Variants of a nanobody against the PX domain of human neutrophil cytosol factor 1

The target is the PX domain of human neutrophil cytosol factor 1: TFIRHIALLGFEKRFVPSQHYVYMFLVKWQDLSEKVVYRRFTEIYEFHKTLKEMFPIEAGAINPENRIIPHLPAPKWFDGQRAAENRQGTLTEYCSTLMSLPTKISRCPHLLDFFKVRPDDL

The starting nanobody, numbered sequentially, is: QWQLVESGGGLVQAGGSLRLSCTASGFTFRTYGMGWYRQTAGNEREWVAFILPSGRTSYADSVKGRFTISRDNAKNTVYLQMNSLKPEDTAVYYCAALRRSTGGFSWGQGTPVTVSS

Backbone model:
Amino acid sequence: TFIRHIALLGFEKRFVPSQHYVYMFLVKWQDLSEKVVYRRFTEIYEFHKTLKEMFPIEAGAINPENRIIPHLPAPKWFDGQRAAENRQGTLTEYCSTLMSLPTKISRCPHLLDFFKVRPDDL
Amino acid sequence: QWQLVESGGGLVQAGGSLRLSCTASGFTFRTYGMGWYRQTAGNEREWVAFILPSGRTSYADSVKGRFTISRDNAKNTVYLQMNSLKPEDTAVYYCAALRRSTGGFSWGQGTPVTVSS
Repeated sequence: TFIRHIALLGFEKRFVPSQHYVYMFLVKWQDLSEKVVYRRFTEIYEFHKTLKEMFPIEAGAINPENRIIPHLPAPKWFDGQRAAENRQGTLTEYCSTLMSLPTKISRCPHLLDFFKVRPDDL
Repeated sequence: QWQLVESGGGLVQAGGSLRLSCTASGFTFRTYGMGWYRQTAGNEREWVAFILPSGRTSYADSVKGRFTISRDNAKNTVYLQMNSLKPEDTAVYYCAALRRSTGGFSWGQGTPVTVSS
């Protein structure tokens, strides 16, 4: 199984356990099903760090000239509406680039699992 | 039961405009994200635009700058203003409501749009 496309639909404000934002991803799967999943930026950033650890050559850890995994800025100390708005464009481009990477990355189990529907998405 | 009824489709010349409407019933419209998809013969449905309850919008790259999604919560209606239409915009356009219970969408029956050159 694999992902055909990821689009960023926007973000929502959540209040539990405290006030924060989640980003809404529209994920089109190989079977053409489309599902919306919700992720905090801190989760996306941790996913990104793990992906770089799994593919150190493609993350540029050996030779920066070999990097193909897109950059993702680290979380900031505040997470207001303006920050969420600015991150929409960044995350849209990030996901588009992820889907264009070699299939060993774009279809790896870690990436696919990150975008699967979770109970909390329902 | 959720119902989504599209209207406003038709035949239009390239460069022209159309406004699609979708009236919703059977759910609390103002709390749900709404979107538009389109489908050409022999192809999968393609996402076009989405609007959150807050009014925040997003668009597929192929329509950015030409299409505008909007909503009127008092009328339970979502709109798609389509400007600068091209023949490749020819499709059946579907209204979609995000169903949190499945992570998927409820669909209308579609409204056909034909853009002639």

All structures and binding effects here are predicted from computer models, not measured.

The first variant combines Thr102Asp, Gly103Tyr and Gly104Gln in the binder's CDR3. Thr102 and Gly103 hydrogen-bond through their backbones to target Lys35 and Val36, respectively, while Gly104 grazes Glu34 and Lys35. The variant ranks far lower than the starting design, its parent. It has no reliable binding mode, perhaps because the larger side chains disturb backbone pairing with the target strand.

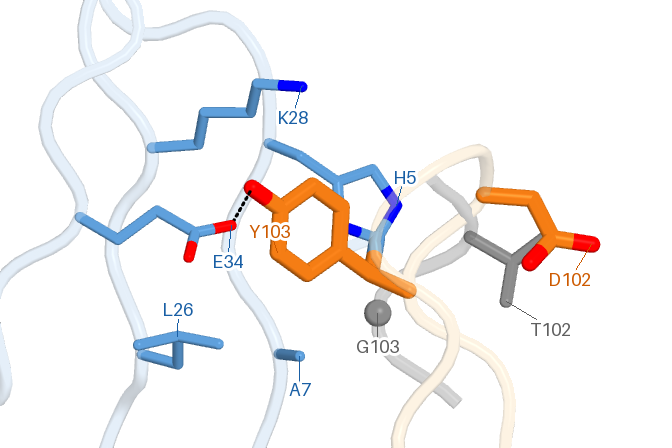
Gly103Tyr and Thr102Asp near target Leu26, Lys28 and Glu34, with the parent overlaid on the new pose, old side chains gray, new ones orange and target residues blue. These views use one predicted model apiece and draw its polar contacts as dashes; the text goes by what most predictions agree on, which may be fewer bonds.

Phe50Lys, Thr102Gly and Gly104Tyr alter two of the same positions, plus a CDR2 ring that rests on target Leu9 and Met24. These swaps are predicted to diminish binding greatly. The binder's placement becomes uncertain. A charge on that hydrophobic patch may be costly, but no swap is tested alone.

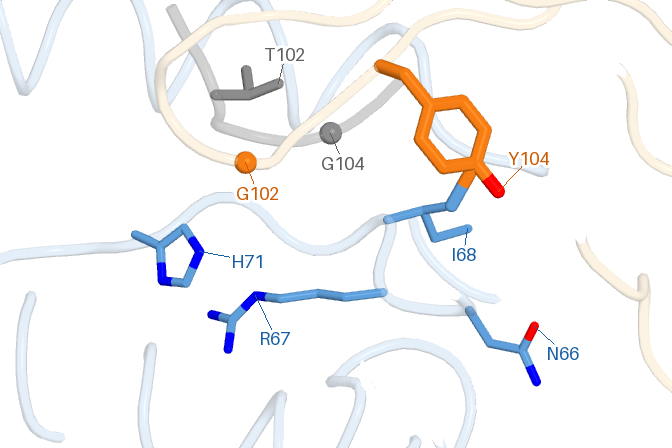
Gly104Tyr and Thr102Gly near target Asn66, Arg67 and His71, with the parent overlaid on the new pose.

Ser58Trp, Arg100Gln and Gly103Lys replace residues that bond to the target's Leu9 backbone, Glu12 side chain and Val36 backbone, respectively. This variant ranks far lower. No dependable complex emerges, and disrupting any of those polar contacts could be responsible.

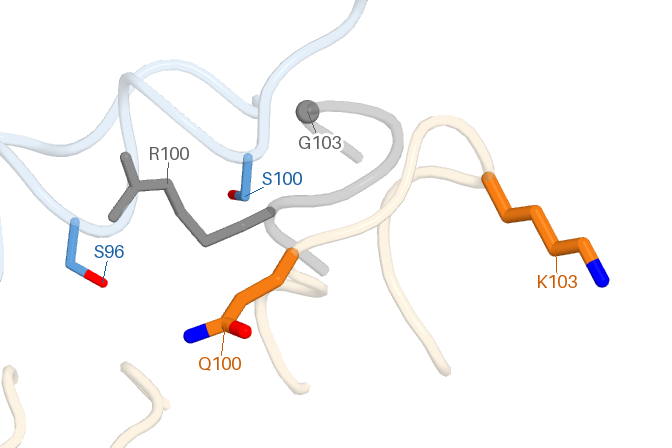
Arg100Gln and Gly103Lys near target Ser96 and Ser100, with the parent overlaid on the new pose.

Phe50Val shrinks the side chain lying against target Leu9 and Met24. Predicted binding diminishes sharply, and the starting design remains the parent. The variant cannot be placed reliably, suggesting that this parent depends on the ring's hydrophobic reach.

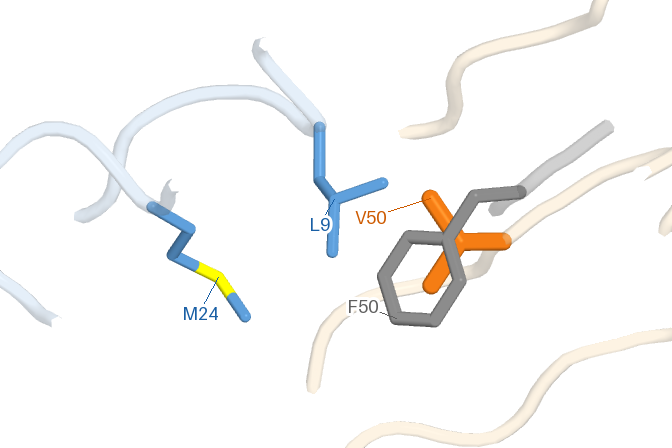
Phe50Val beside target Leu9 and Met24.

Next come Leu52Pro, Ser58Asn and Gly103Ala, at positions touching target Met24, Leu9 and Val36, respectively. The variant ranks higher and becomes the parent. Pro52 gives up Met24, while Asn58 bonds to the target's Leu8 backbone and still touches Leu9. Ala103 keeps the backbone pairing and reaches target Val117, and binder Arg100 gains a bond to the Asp121 backbone. These additions may outweigh the lost packing, though their shares are unknown.

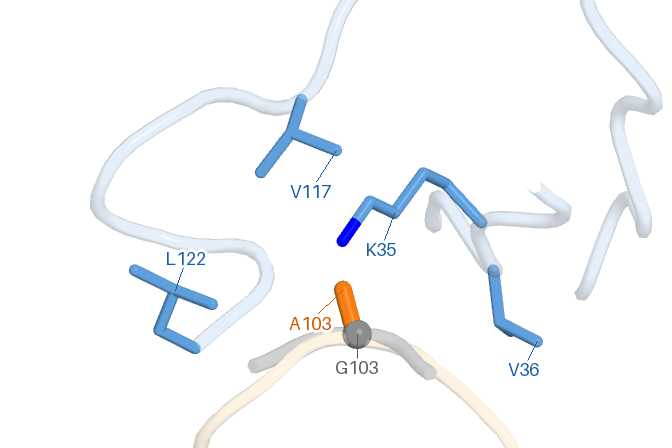
Gly103Ala among target Lys35, Val36, Val117 and Leu122.

Phe29Val changes a CDR1 residue with no lasting target contact. Predicted binding is essentially unchanged, and the parent stays. Valine also makes no lasting contact, and shifts around binder Arg56 and Phe105 appear to balance out.

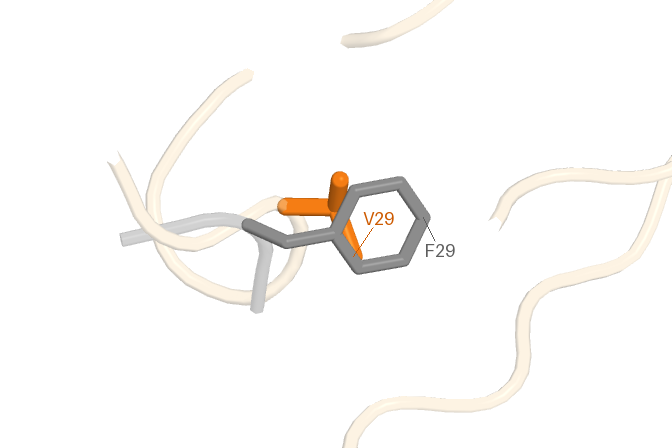
Phe29Val, with no target residue close by.

Pro52Leu restores leucine where proline is disengaged, and Thr102Ile changes a residue whose backbone bonds to target Lys35. Together they are predicted to boost binding, and both are kept. Leu52 regains target Met24, Ile102 retains the backbone bond, and Arg100 adds one to the target's Leu122 backbone. Recovered hydrophobic packing is a plausible cause, although isoleucine may also contribute.

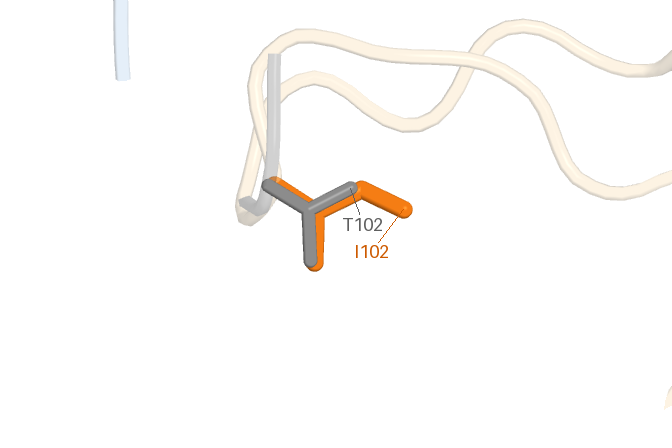
Thr102Ile, with no target residue near enough to draw.

Arg100Asp reverses a charge in CDR3. The arginine now lies against target Tyr38 and Leu122 and bonds to the backbones of Asp120, Asp121 and Leu122, close to the like-charged Arg14. The variant ranks far lower. Its pose is unresolved. Although aspartate might complement Arg14, it is short and cannot donate hydrogen bonds to backbone carbonyls, which probably matters more.

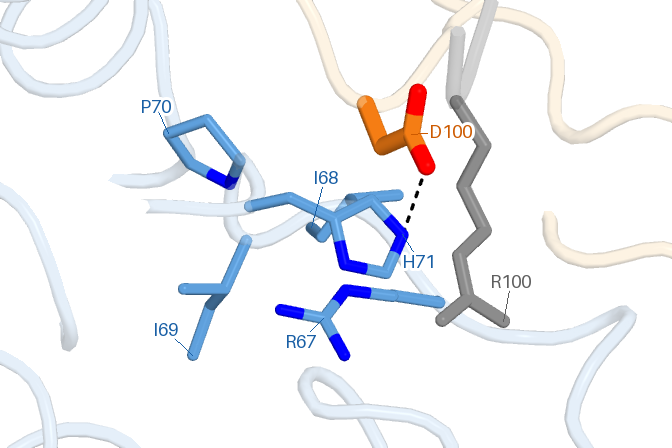
Arg100Asp near target Arg67 through His71, with the parent overlaid on the new pose.

Tyr32His affects a CDR1 position that does not consistently meet the target. It ranks slightly higher and is carried forward. Histidine adds no steady contact and binder Arg100 loses its bond to target Leu122, so the contacts do not explain the gain.

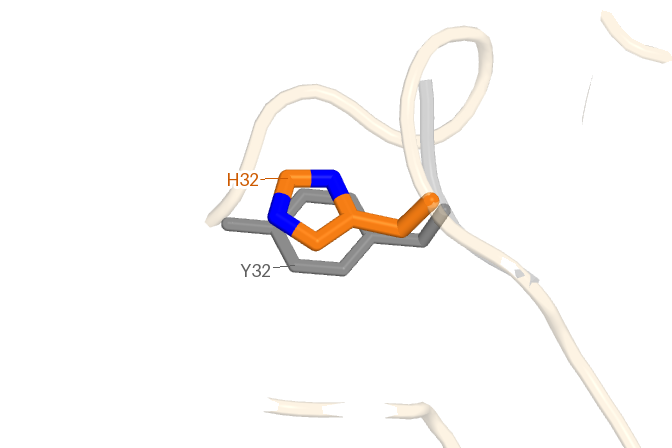
Tyr32His, with no target residue nearby.

Arg56Trp, Asn58Ile and Phe105Tyr are tried together. In the parent, Arg56 leans on target Phe11, Asn58 bonds to the Leu8 backbone, and Phe105 covers Leu9 and Leu26. The combination is predicted to diminish binding severely. No convincing pose remains. Isoleucine's side chain cannot hydrogen-bond, tryptophan adds bulk and tyrosine brings a hydroxyl toward leucines, so each could be at fault.

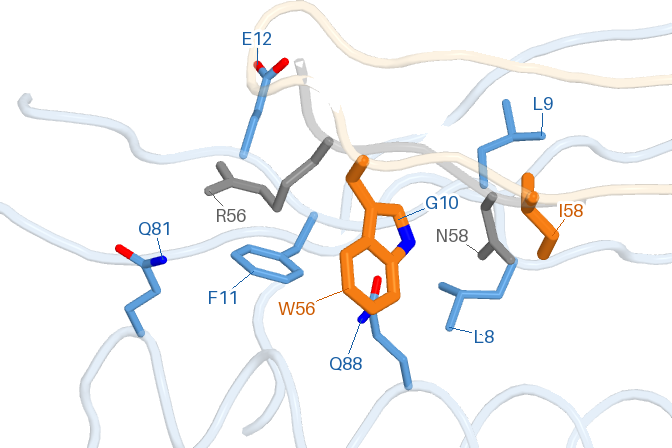
Arg56Trp and Asn58Ile near target Leu8, Leu9 and Phe11.

Another variant carries Leu52Val, Ser101Phe and Ile102Trp. Binder Leu52 touches target Met24, Ser101 brushes Leu122, and the Ile102 backbone bonds to Lys35. It ranks far below the parent. The modelled complex is unreliable, possibly because two large rings crowd CDR3 while valine shortens the reach toward Met24.

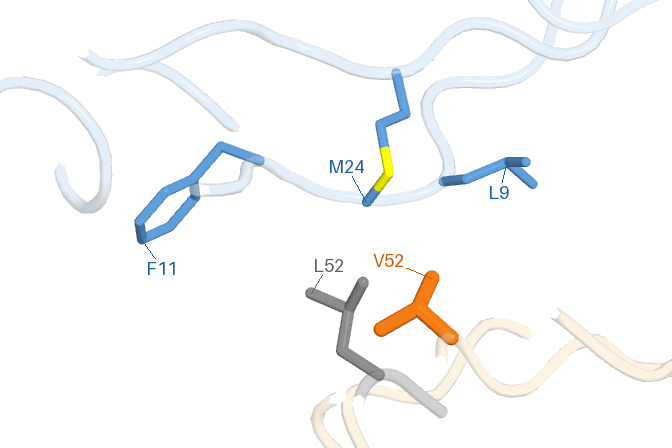
Leu52Val near target Leu9, Phe11 and Met24.

Thr28Gly and Pro53Val change residues without steady target contacts, and the accompanying Gly104Glu changes one that skims target Glu34. The variant ranks level with the parent and is not adopted. Glu104 forms a salt bridge with target Lys35, but Arg100 loses its hold on target Tyr38, Asp120 and Asp121, which may cancel the benefit.

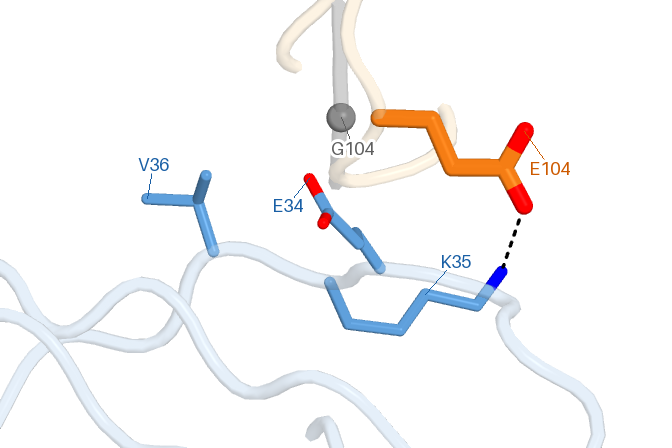
Gly104Glu beside target Glu34, Lys35 and Val36.

Ser54Asp puts a negative charge at a CDR2 position with no stable target contact. It is predicted to boost binding slightly and joins the parent. Asp54 does not engage the target either, but Arg56 and Arg100 gain bonds to the backbones of target Phe11 and Leu122, respectively, suggesting an indirect effect.

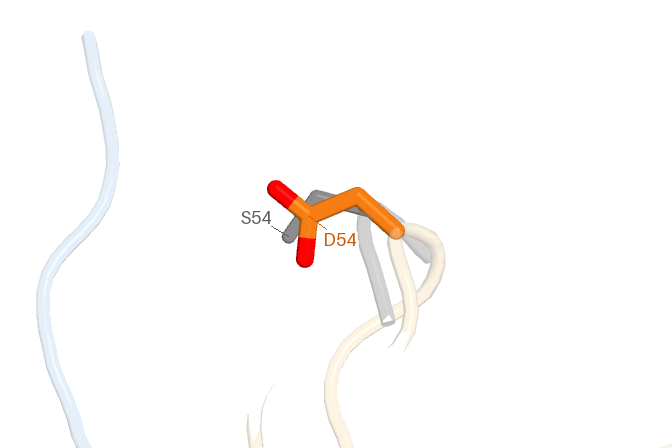
Ser54Asp, with no target residue in range.

Ala103Phe enlarges the residue that pairs with target Val36 and touches Val117. The ranking hardly moves, so alanine stays. The ring adds packing against target Lys35, Asp121 and Leu122, yet Ile102 loses its bond to Lys35 and Arg100 trades target Tyr38 for Glu12. A large side chain seems to fit here, at some cost to its neighbours.

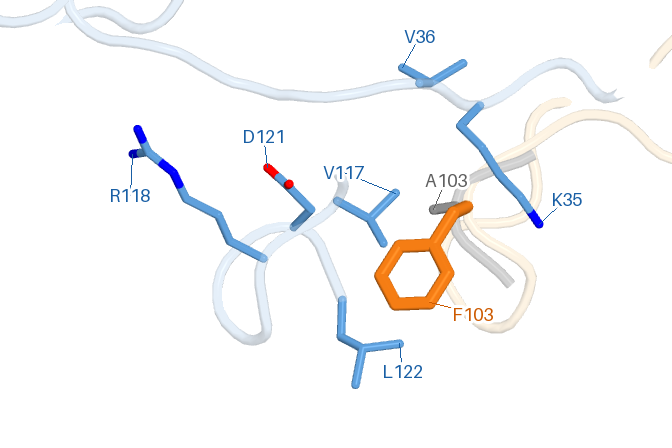
Ala103Phe among target Lys35, Val36, Val117, Asp121 and Leu122.

Pro53Val and Gly104Glu return, now with Asp54Ser. Of the old residues, only Gly104 even grazes the target, at Glu34. This variant ranks lower. The salt bridge to target Lys35 reappears and others form elsewhere, but binder Arg56, Arg100 and Ile102 each lose a hydrogen bond. Since the other two swaps were part of a neutral variant earlier, removing Asp54 may account for some of the decline.

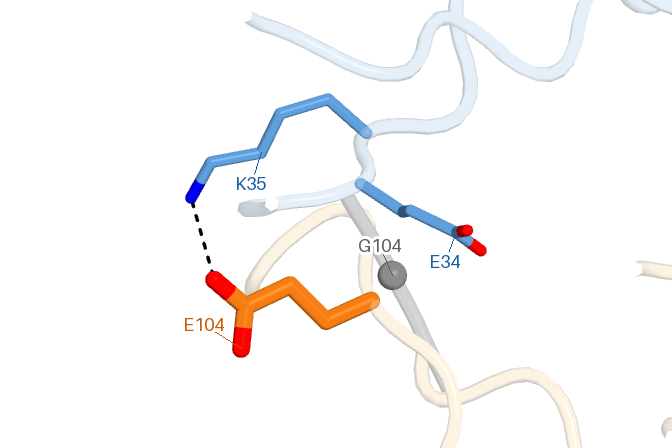
Gly104Glu beside target Glu34 and Lys35.

Leu98Phe places a ring where the binder meets target Val36. Predicted binding holds about steady, and leucine is retained. Phe98 also reaches target Met24 and Tyr38, while Arg100 loses its bond to target Leu122, perhaps offsetting the broader packing.

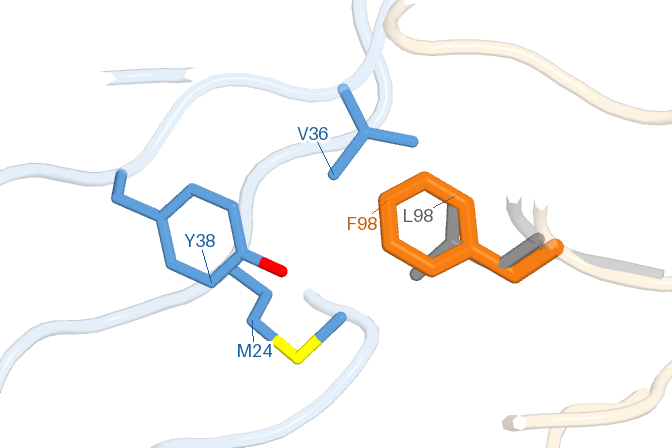
Leu98Phe against target Met24, Val36 and Tyr38.

Phe50Val is now paired with Arg56Ile. The parent's Phe50 covers target Leu9 and Met24, and Arg56 both touches Phe11 and bonds to its backbone. The variant ranks about the same, leaving the parent in place. Val50 keeps Leu9, Ile56 rests on Phe11, and Leu52 gains target Gly10. Valine is tolerated here, unlike in the starting design, possibly because Ile56 or the intervening swaps compensate.

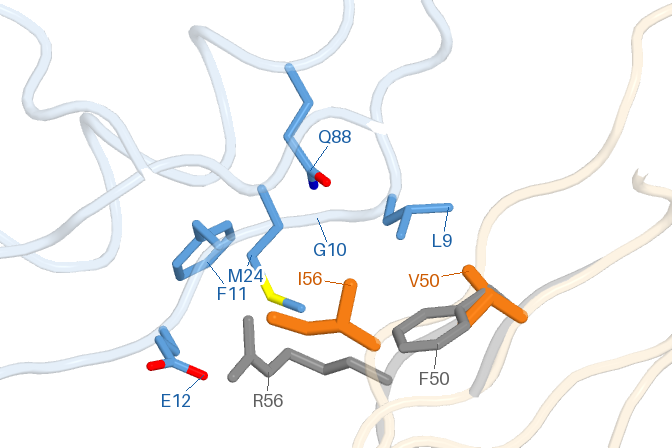
Arg56Ile and Phe50Val near target Leu9, Gly10, Phe11 and Met24.

The best design carries Tyr32His, Ser54Asp, Ser58Asn, Thr102Ile and Gly103Ala. It ranks far higher than the start and has a confidently modelled interface. Its sequence is: QWQLVESGGGLVQAGGSLRLSCTASGFTFRTHGMGWYRQTAGNEREWVAFILPDGRTNYADSVKGRFTISRDNAKNTVYLQMNSLKPEDTAVYYCAALRRSIAGFSWGQGTPVTVSS

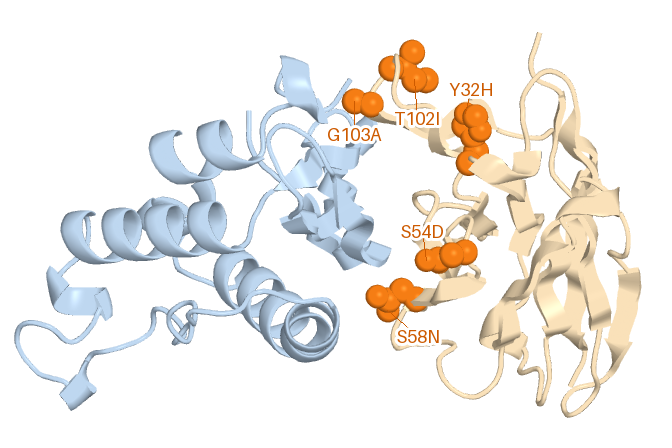
The final complex, with the target pale blue, the binder pale orange and side chains that differ from the start as orange spheres.

The predictions favor a binder that covers the target's strands with hydrophobic side chains. Trp47, Phe50, Leu52, Leu98 and Phe105 together meet target Ala7, Leu9, Met24, Leu26 and Val36, with Asn58 on Leu9 and Arg56 on Phe11. Framework Tyr37, Glu44 and Arg45 add polar contacts with target Glu34, Arg4 and Lys28, although, like Trp47, they are never varied.

In CDR3, the models favor a long hydrogen-bond donor, arginine, at position 100 to reach the target's C-terminal backbone. They also favor backbone bonds from positions 102 and 103 to target Lys35 and Val36, with alanine at 103 sufficient to touch Val117. Larger rings at binder positions 98 or 103, or a salt bridge from 104, bring no net gain in the variants tried. The predictions argue against aspartate at 100, against shrinking Phe50 without support elsewhere and, less certainly, against several bulky swaps at once in the contacting loops.